An arginine on a short helix stands out at the binding site of the target, a SpoVT-AbrB domain-containing protein from Chloroflexota. Its long, positively charged side chain lies beside a hydrophobic patch, among loops rich in arginine and lysine.

Target sequence: MPQLEKGGKWVFGWSIVGVGGEIAIPPAAFSEYGFRVGSEVLFLRGSRRSGGLIIGLPERLAQSKISLQSRVIEQGCIEAGGRIKIPEIAGVNPGSRLLVVRGSRLALSFLAYGPIVEIAQNHPEIEIFV

Starting binder, a 64-residue minibinder: MLYYLNALIRRKDDPEDYTIKNFVFDTKEDLDDKLADLFLHTDDDYDLYIEQSSDDGYEEYYFN

Predicted complex (target, then binder):
């Protein structure tokens, strides 16, 4: 369900980190960000305020007017079923529930904590992807 | 030496809907990290205008 409050971030859903460190990308986000099975993506460090991580296509990230290279922590490849293995360096533990939001047109955000995550916890209608 | 980051975030379809944020940092690295946050977390519905500067007179301007 998209926005939790007027003017807030668009929420795609929750993704649960699997025991092997993999997550599902919600289908609506998968489509909106142009991801495909086999796509090479970059993992970026999440913000200090929200943690988690950010996933984007190299060609979209390259559209940034500033260099984002210092935020890149690893590259990866989208696997069957729209799933992807999170790098260990991201510091996101198996079993974690990440809130998947539109960060910007550059990349998709997976938030671990922070104000919007707290609001989202009061919304049981938000779909959970495993 | 201090580093300053000033951001104006304005909704594209409603120019009177805007926010100004001002940040001060002890290091250029912390400023750069916040600058990246602004670009990664500002929705395409908004224009992002940035001014950065430092006590030695350096200035630079960006927009998304």
């Amino acid at each position: 369900m998209p926005q939790l409050e007027k003017g807030g971030k668009w929420v795609f859903g929750w993704s649960i980190v699997g025991v092997g460190g993999e997550i599902a990308i919600p289908p609506a986000a998968f489509s909106e960000y142009g991801f495909r099975v086999g796509s090479e993506v970059l993992f970026l460090r999440g913000s200090r305020r929200s943690g988690g991580l950010i996933i984007g296509l190299p060609e979209r990230l390259a559209q940034s007017k500033i260099s984002l290279q210092s935020r890149v922590i690893e590259q990866g490849c989208i696997e069957a079923g729209g799933r992807i293995k999170i790098p260990e360096i991201a510091g996101v533990n198996p079993g974690s529930r990440l809130l998947v939001v539109r960060g910007s047109r550059l990349a998709l955000s997976f938030l671990a904590y922070g104000p919007i995550v707290e609001i989202a916890q009061n919304h049981p209608e938000i779909e959970i992807f495993v | 030496m201090l580093y300053y980051l000033n951001a104006l975030i304005r909704r594209k379809d409603d120019p009177e809907d805007y926010t100004i944020k001002n940040f001060v940092f002890d290091t250029k690295e912390d400023l750069d990290d916040k600058l990246a946050d602004l670009f990664l977390h500002t929705d395409d519905d908004y224009d992002l205008y940035i001014e950065q500067s430092s006590d030695d007179g350096y200035e630079e301007y960006y927009f998304n």

That arginine is the target's Arg71, and the binder's helix lies against it. Every edit below is made to the binder, and each round is compared with the parent sequence, the best design up to that point. All structures and binding effects are computed estimates, untested by experiment.

## Round 1: positions 40 and 63

Methionine goes in place of Leu40, and leucine in place of Phe63. In the helix, Leu40 packs against the target's Leu44, Ile54 and Leu68 and makes backbone hydrogen bonds to its Ser104; Phe63, on the last strand, only grazes the target's Lys65. Think of the pair as a large predicted downgrade to binding, and the parent stays. No reliable bound pose emerges. Flexible methionine may fit the hydrophobic patch poorly, though the edits cannot be separated.

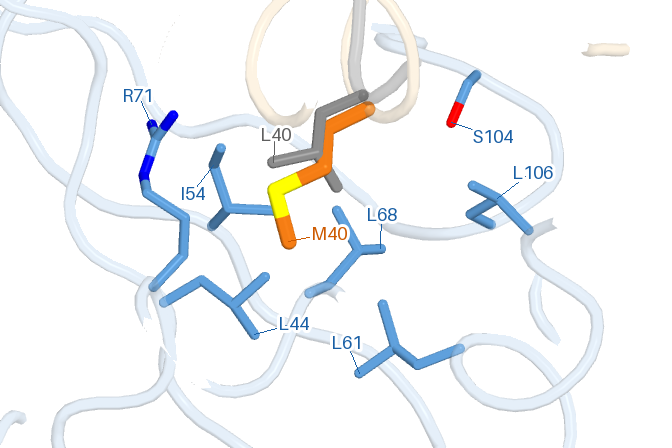
Methionine in place of Leu40, overlaid on the parent's pose near Leu44, Ile54 and Leu68, with the old side chain gray, the new one orange and target residues blue. Only one of the repeated predictions is pictured each time, with dashes for its possible hydrogen bonds; the description keeps to bonds found in a majority of the models.

## Round 2: position 42

Serine goes in place of Thr42, which brushes the target's Gly103 and Ser104 from the loop after the helix. For this binder, the edit is expected to hinder binding, and it is dropped. Serine keeps those light contacts, but the binder's Asp43 loses its salt bridge to the target's Arg102. Threonine's branched side chain may help hold the loop in shape.

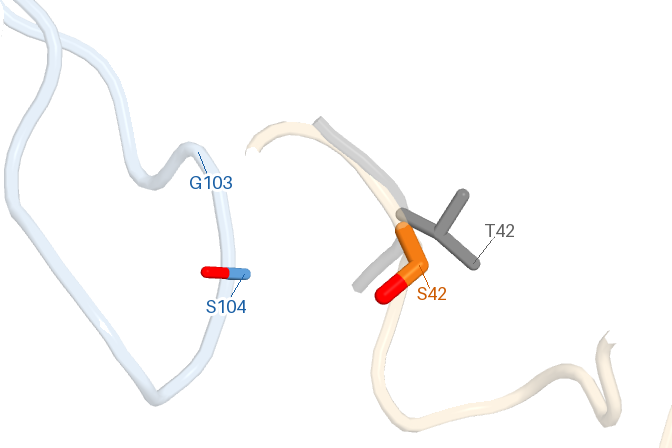
Serine in place of Thr42, beside the target's Gly103 and Ser104.

## Round 3: position 40

Phenylalanine goes in place of Leu40, the residue nestled against the target's Leu44, Ile54 and Leu68. The mutant is predicted to bind far less avidly than the parent sequence and is discarded. Its placement on the target is uncertain. Both side chains are hydrophobic, so shape is the likely problem.

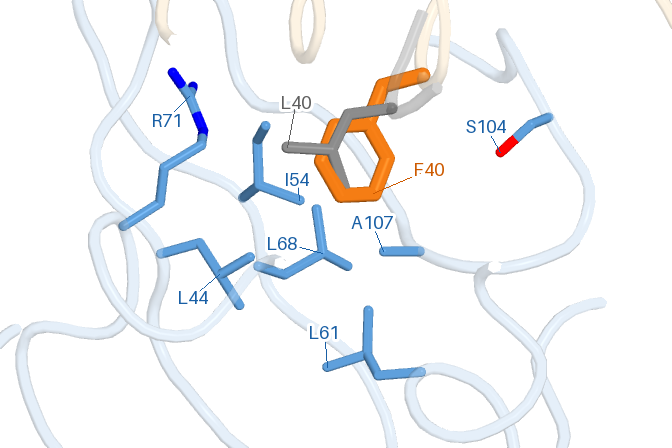
Phenylalanine in place of Leu40, among the target's Leu44, Ile54 and Leu68.

## Round 4: positions 63 and 64

Glutamine goes in place of Phe63, and glutamate in place of Asn64; both original residues just reach the target's Lys65. Applied to this binder, the pair is predicted to be neutral for binding, leaving the parent unchanged. Gln63 makes a backbone hydrogen bond to Lys65, and Glu64 a salt bridge to the target's Arg105. Such bonds at a mobile chain end probably add little.

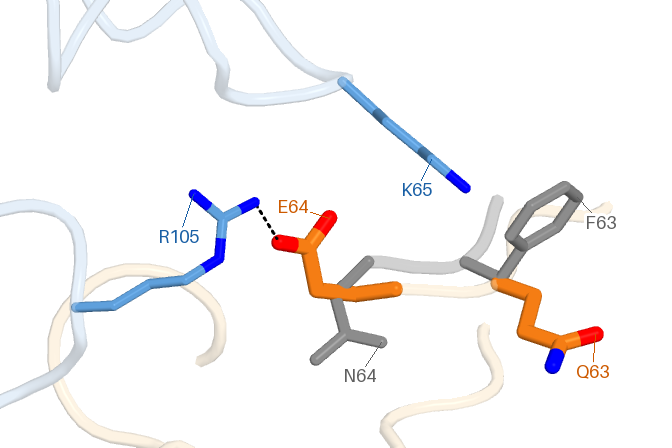
Glutamine in place of Phe63 and glutamate in place of Asn64, with the target's Lys65 and Arg105.

## Round 5: position 43

Tryptophan goes in place of Asp43, the loop residue salt-bridged to the target's Arg102. Compared with the parent sequence, it produces equivalent modeled binding and is not kept. The ring lies against the target's Arg102, Ser104 and Arg105, the backbone bonds to its Gly103, and the binder's Tyr46 meets the target's Gly7. These gains may merely offset the lost salt bridge and a lost hydrogen bond between the binder's His41 and the target's Lys9.

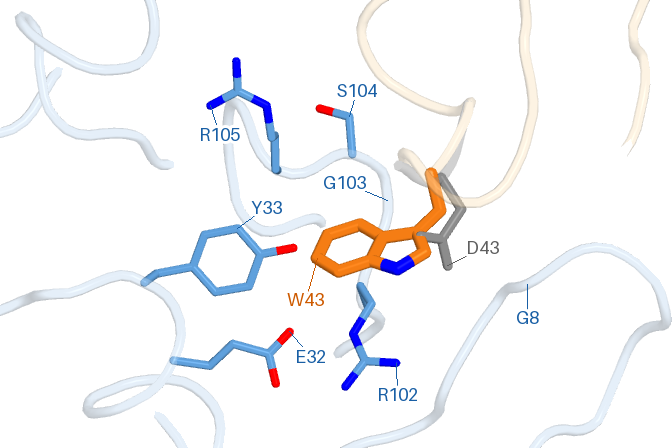
Tryptophan in place of Asp43, near the target's Arg102, Gly103, Ser104 and Arg105.

## Round 6: positions 37 and 63

Glutamate goes in place of Asp37, and tryptophan in place of Phe63. Asp37 rests on the target's Ser47 and pairs with its Arg71, while Phe63 skims its Lys65. Think of this combination as a severe downgrade to predicted binding; it is dropped. No dependable complex forms in the model. The longer acid could miss Arg71, or the larger ring could crowd the interface.

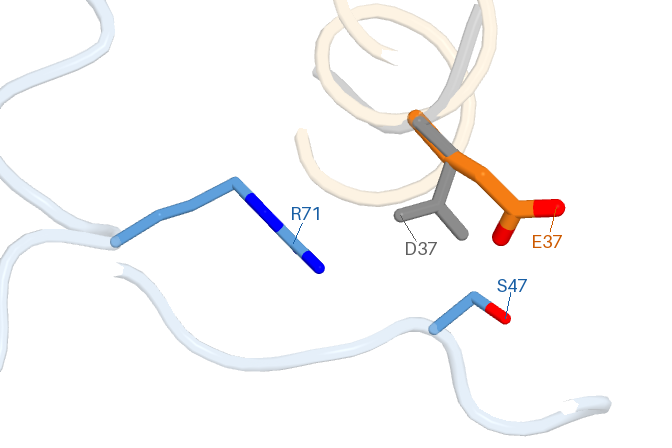
Glutamate in place of Asp37, with the target's Ser47 and Arg71.

## Round 7: positions 36 and 40

Arginine goes in place of Ala36, which sits against the target's Arg71, and alanine in place of Leu40 on the hydrophobic patch. For this binder, the edits are computed to hinder binding greatly, so the parent stands. The pose is again unresolved. Either edit could be responsible, since arginine brings like charge toward Arg71 and alanine would leave the patch underfilled.

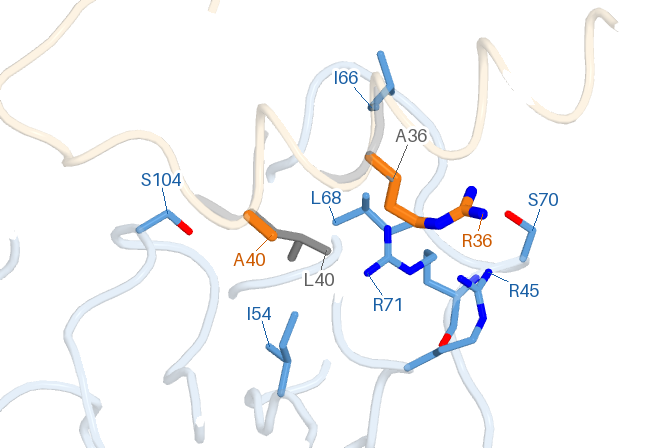
Arginine in place of Ala36 and alanine in place of Leu40, overlaid on the parent's pose near the target's Ile54, Leu68 and Arg71.

## Round 8: position 35

Isoleucine goes in place of Leu35, a helix residue touching the target's Ile66. The mutant should bind much as the parent sequence does, by prediction, and is not adopted. Isoleucine keeps the contact, suggesting that exact branching matters little here.

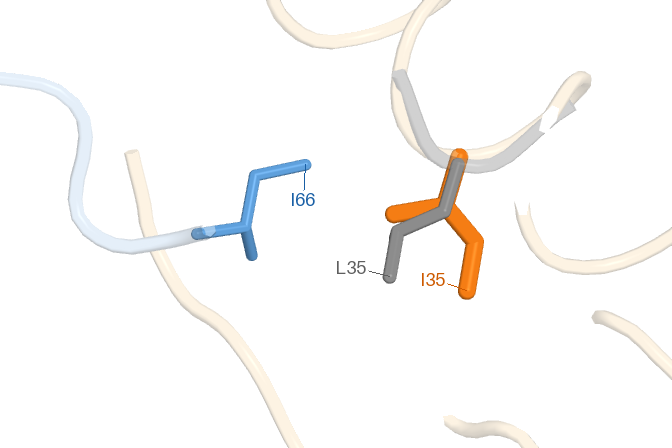
Isoleucine in place of Leu35, beside the target's Ile66.

## Round 9: positions 40 and 62

Valine goes in place of Leu40 on the hydrophobic patch, and methionine in place of Tyr62, a strand residue resting on the target's Ile66. Applied to this binder, the pair is predicted to be highly detrimental and is discarded. No convincing pose results. Valine is shorter and less suited to helices than leucine, although the loss of tyrosine may also contribute.

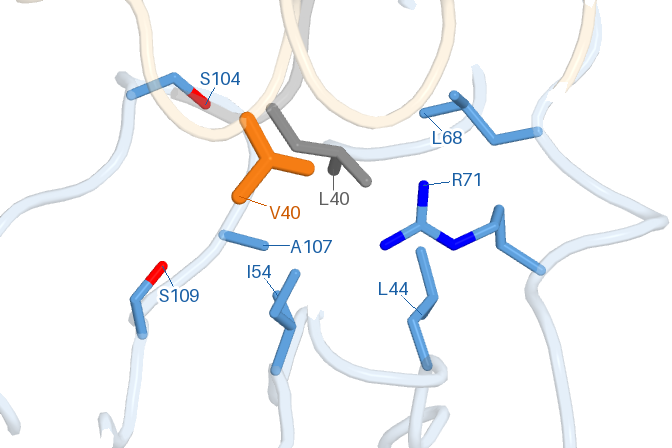
Valine in place of Leu40, overlaid on the parent's pose near the target's Leu44, Ile54 and Leu68.

## Round 10: position 41

Glutamate goes in place of His41, which ends the helix and makes a backbone hydrogen bond to the target's Lys9. Compared with the parent sequence, it produces tighter predicted binding, and this variant becomes the parent. The Lys9 bond persists, while the binder's Lys34 now lies near the target's like-charged Arg49. The contacts do not explain the gain, though added negative charge plausibly suits this basic surface.

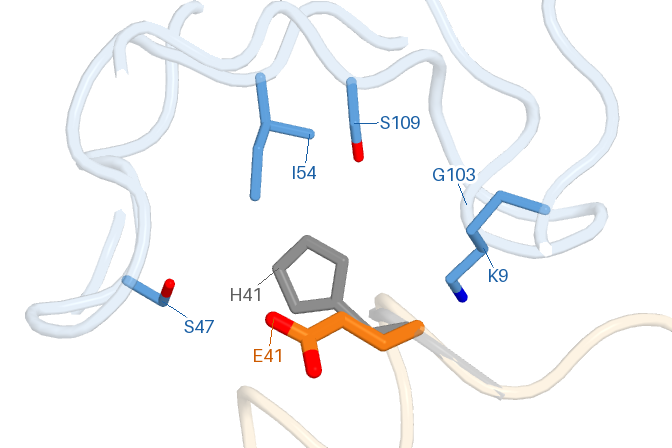
Glutamate in place of His41, near the target's Lys9, Ser47 and Ile54.

## Round 11: positions 39 and 44

Valine goes in place of Phe39, and methionine in place of Asp44. Phe39 covers the target's Lys65 and Ile66 and makes a backbone hydrogen bond to its Ser104; Asp44, in the current parent, scarcely reaches the target's Arg105. Think of the pair as a predicted upgrade to binding, and both edits carry forward alongside Glu41.

Val39 gives up Lys65 but retains the other contacts. Met44 packs against the target's Glu32, Arg102, Ser104 and Arg105 and bonds backbone to backbone with its Gly103. The binder's Thr42 gains a similar bond with Ser104, and its Asp45 a salt bridge to Arg102. The two loops appear to fit more closely, perhaps because methionine can lie along the nonpolar stems of the arginines, but neither edit is tested alone.

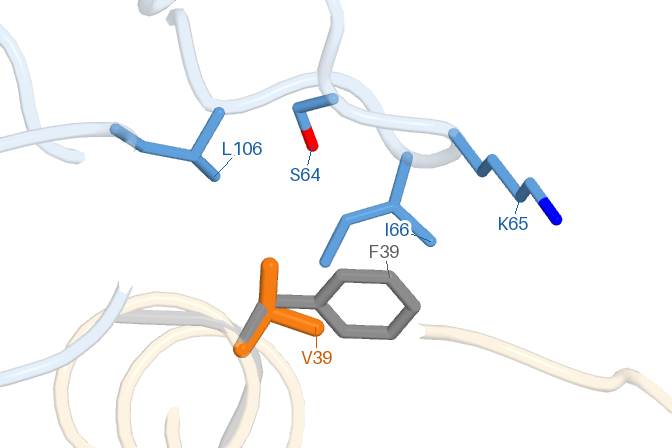
Valine in place of Phe39, near the target's Lys65 and Ile66.

## Round 12: positions 33 and 43

Asparagine goes in place of Asp33, which forms salt bridges with the target's Arg45, Arg48 and Arg71, and glutamate in place of Asp43, the partner of its Arg102. For this binder, the pair is expected to hinder binding and is dropped. Asn33 offers only hydrogen bonds, to Arg45 and Arg71. Glu43 leans on Arg102 and bonds to the backbone of the target's Trp10, while the binder's Met44 loses its bond to the target's Gly103. Lost charge pairing at either position could account for the decline.

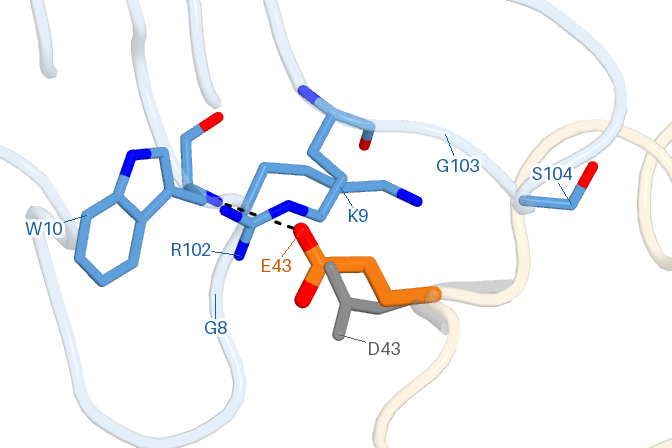
Glutamate in place of Asp43, near the target's Trp10, Arg102 and Gly103.

## Round 13: positions 16 and 47

Serine goes in place of loop residue Glu16, and threonine in place of strand residue Asp47; neither original residue contacts the target consistently. The mutant is predicted to bind about as the parent sequence does, and the parent remains. The new residues also stay clear of the target, so these charges seem dispensable.

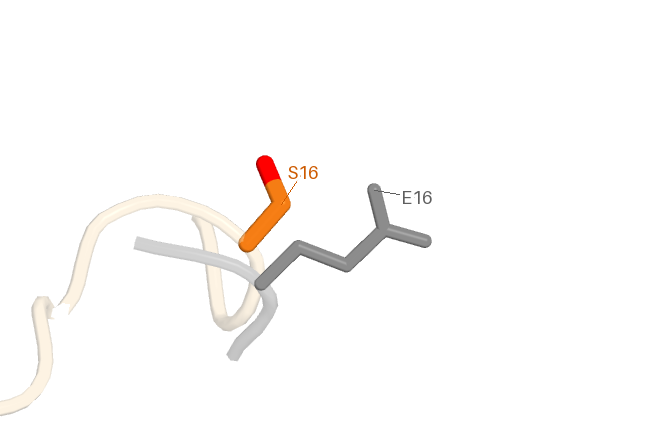
Serine in place of Glu16, with no target residue close enough to draw.

## Round 14: position 35

Tyrosine goes in place of Leu35, against the target's Ile66. Applied to this binder, it is predicted to be neutral and is not retained. The ring keeps that contact. The binder's Asp43 and Tyr46 reach the target's Gly8 and Gly7, and its Phe63 bonds to the target's Lys65, but its Glu41 loses the bond to the target's Lys9. Position 35 apparently has room for varied hydrophobic shapes.

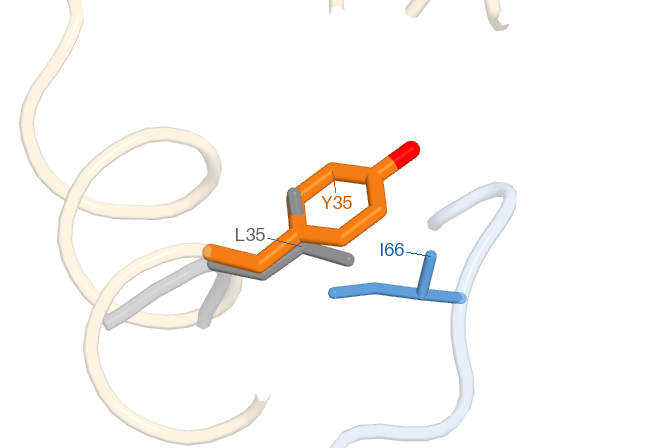
Tyrosine in place of Leu35, beside the target's Ile66.

## Round 15: positions 34 and 36

Arginine goes in place of Lys34, near the target's Arg49, and leucine in place of Ala36, against its Arg71. Compared with the parent sequence, these produce equivalent computed binding, and neither is kept. Arg34 preserves the like-charge pairing, while Leu36 touches both Arg71 and the target's Ile66. As in round 14, contacts with the target's Gly7 and Gly8 appear and the Lys9 bond disappears. Extra bulk at 36 seems tolerated without clear benefit.

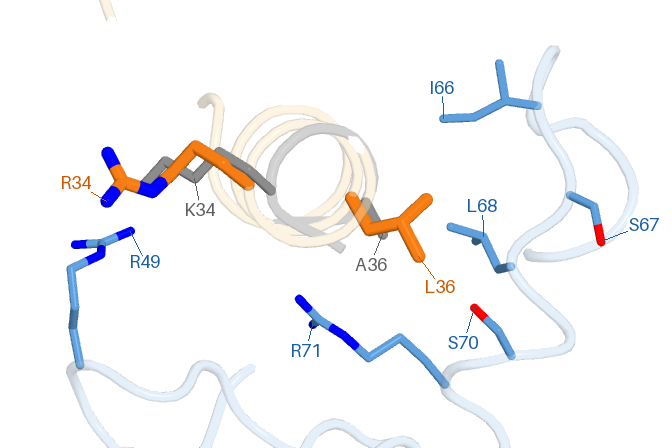
Arginine in place of Lys34 and leucine in place of Ala36, near the target's Arg49, Ile66 and Arg71.

## Round 16: position 42

Glutamate goes in place of Thr42, whose backbone bonds to that of the target's Ser104. Think of this as a major downgrade to modeled binding; the parent stays. Glu42 only brushes the target's Lys9, Gly103 and Ser104. The binder's Asp43 loses the target's Arg102, and its Met44 loses the target's Glu32 and Gly103, although its Phe63 gains a bond to the target's Lys65. Together with the serine result, this suggests that threonine organizes the loop.

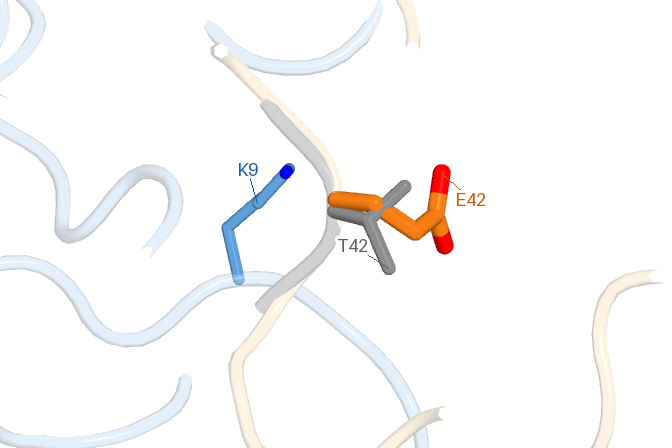
Glutamate in place of Thr42, near the target's Lys9.

## Round 17: position 37

Glutamate goes in place of Asp37, which touches the target's Ser47 and pairs with its Arg71. For this binder, the edit is predicted to hinder binding and is dropped. Glu37 keeps Ser47 but loses the salt bridge, probably because the extra methylene misplaces its charge. The same effect may have contributed in round 6.

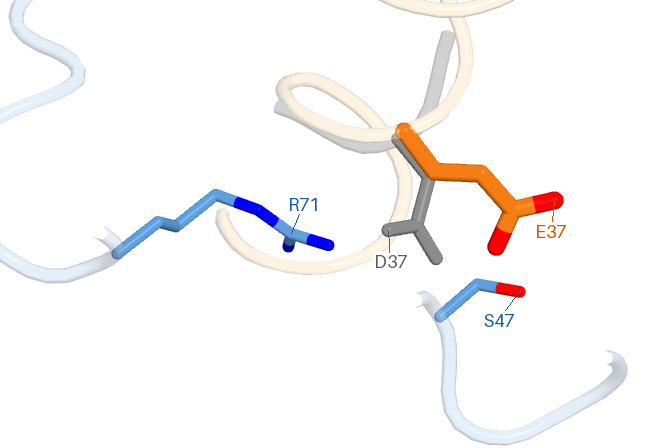
Glutamate in place of Asp37, beside the target's Ser47 and Arg71.

## Round 18: position 32

Glutamate goes in place of Asp32, a helix residue with no lasting target contact. The mutant is expected to bind just as the parent sequence does and is not carried forward. The longer side chain finds no partner on the target either, which likely explains the indifference.

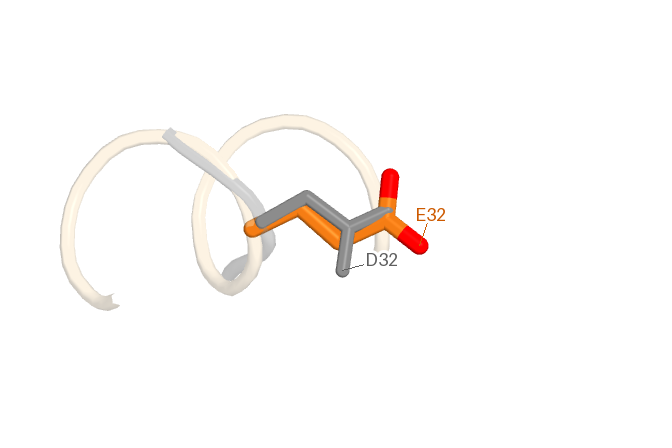
Glutamate in place of Asp32, with no target residue in drawing range.

## Round 19: positions 32 and 34

Glutamate goes in place of the noncontacting Asp32, and arginine in place of Lys34, close to the target's Arg49. Applied to this binder, the pair is predicted to be neutral, so the parent is retained. The binder's Asp37 gains a salt bridge to Arg49, but Arg34 stays near that like charge, and the new glutamate remains unengaged. Preserving both charges apparently changes little.

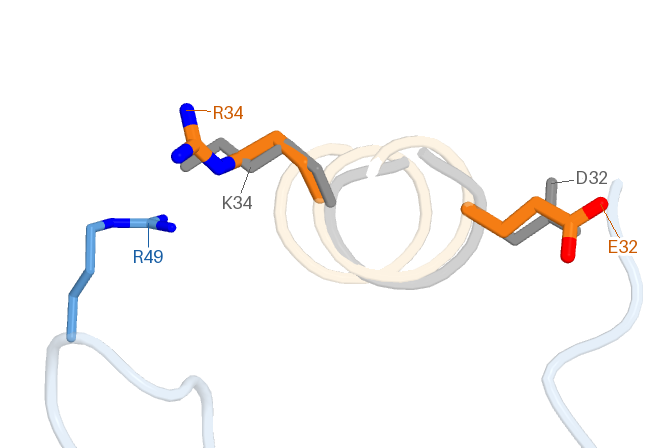
Glutamate in place of Asp32 and arginine in place of Lys34, with the target's Arg49.

## The resulting design

The best design comes from round 11, with valine in place of Phe39, glutamate in place of His41 and methionine in place of Asp44. It is predicted to bind far better than the starting binder, through a confidently modeled interface in which its Glu41 also hydrogen-bonds to the target's Ser47.

Final sequence: MLYYLNALIRRKDDPEDYTIKNFVFDTKEDLDDKLADLVLETDMDYDLYIEQSSDDGYEEYYFN

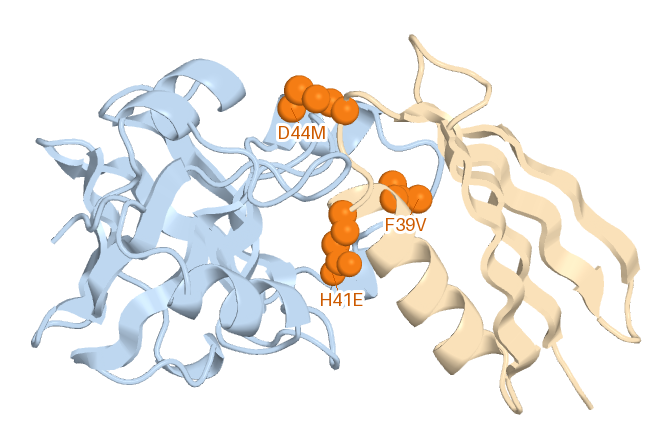
The final complex, with the target pale blue, the binder pale orange and side chains that differ from the start as orange spheres.

The predictions favor leucine at binder position 40, against the target's Leu44, Ile54 and Leu68. Every variant replacing it fares far worse, although only phenylalanine is tested alone. They also favor short acids facing the target's arginines: Asp37 at Arg71 and, less cleanly established, Asp33 among Arg45, Arg48 and Arg71. Glutamate is preferred to histidine at 41.

Against the target's loop from Arg102 to Arg105, the models favor Thr42 and flexible, hydrophobic Met44, the latter in combination with the compact Val39. Acids at 43 and 45 pair with Arg102, though tryptophan is tolerated at 43. Positions 35 and 36 accept larger hydrophobic residues, and the edits at 16, 32, 34 and 47 make little predicted difference. The changes to avoid are those that reshape Leu40, lengthen Asp37 or replace Thr42, and probably those that remove the charge at 33.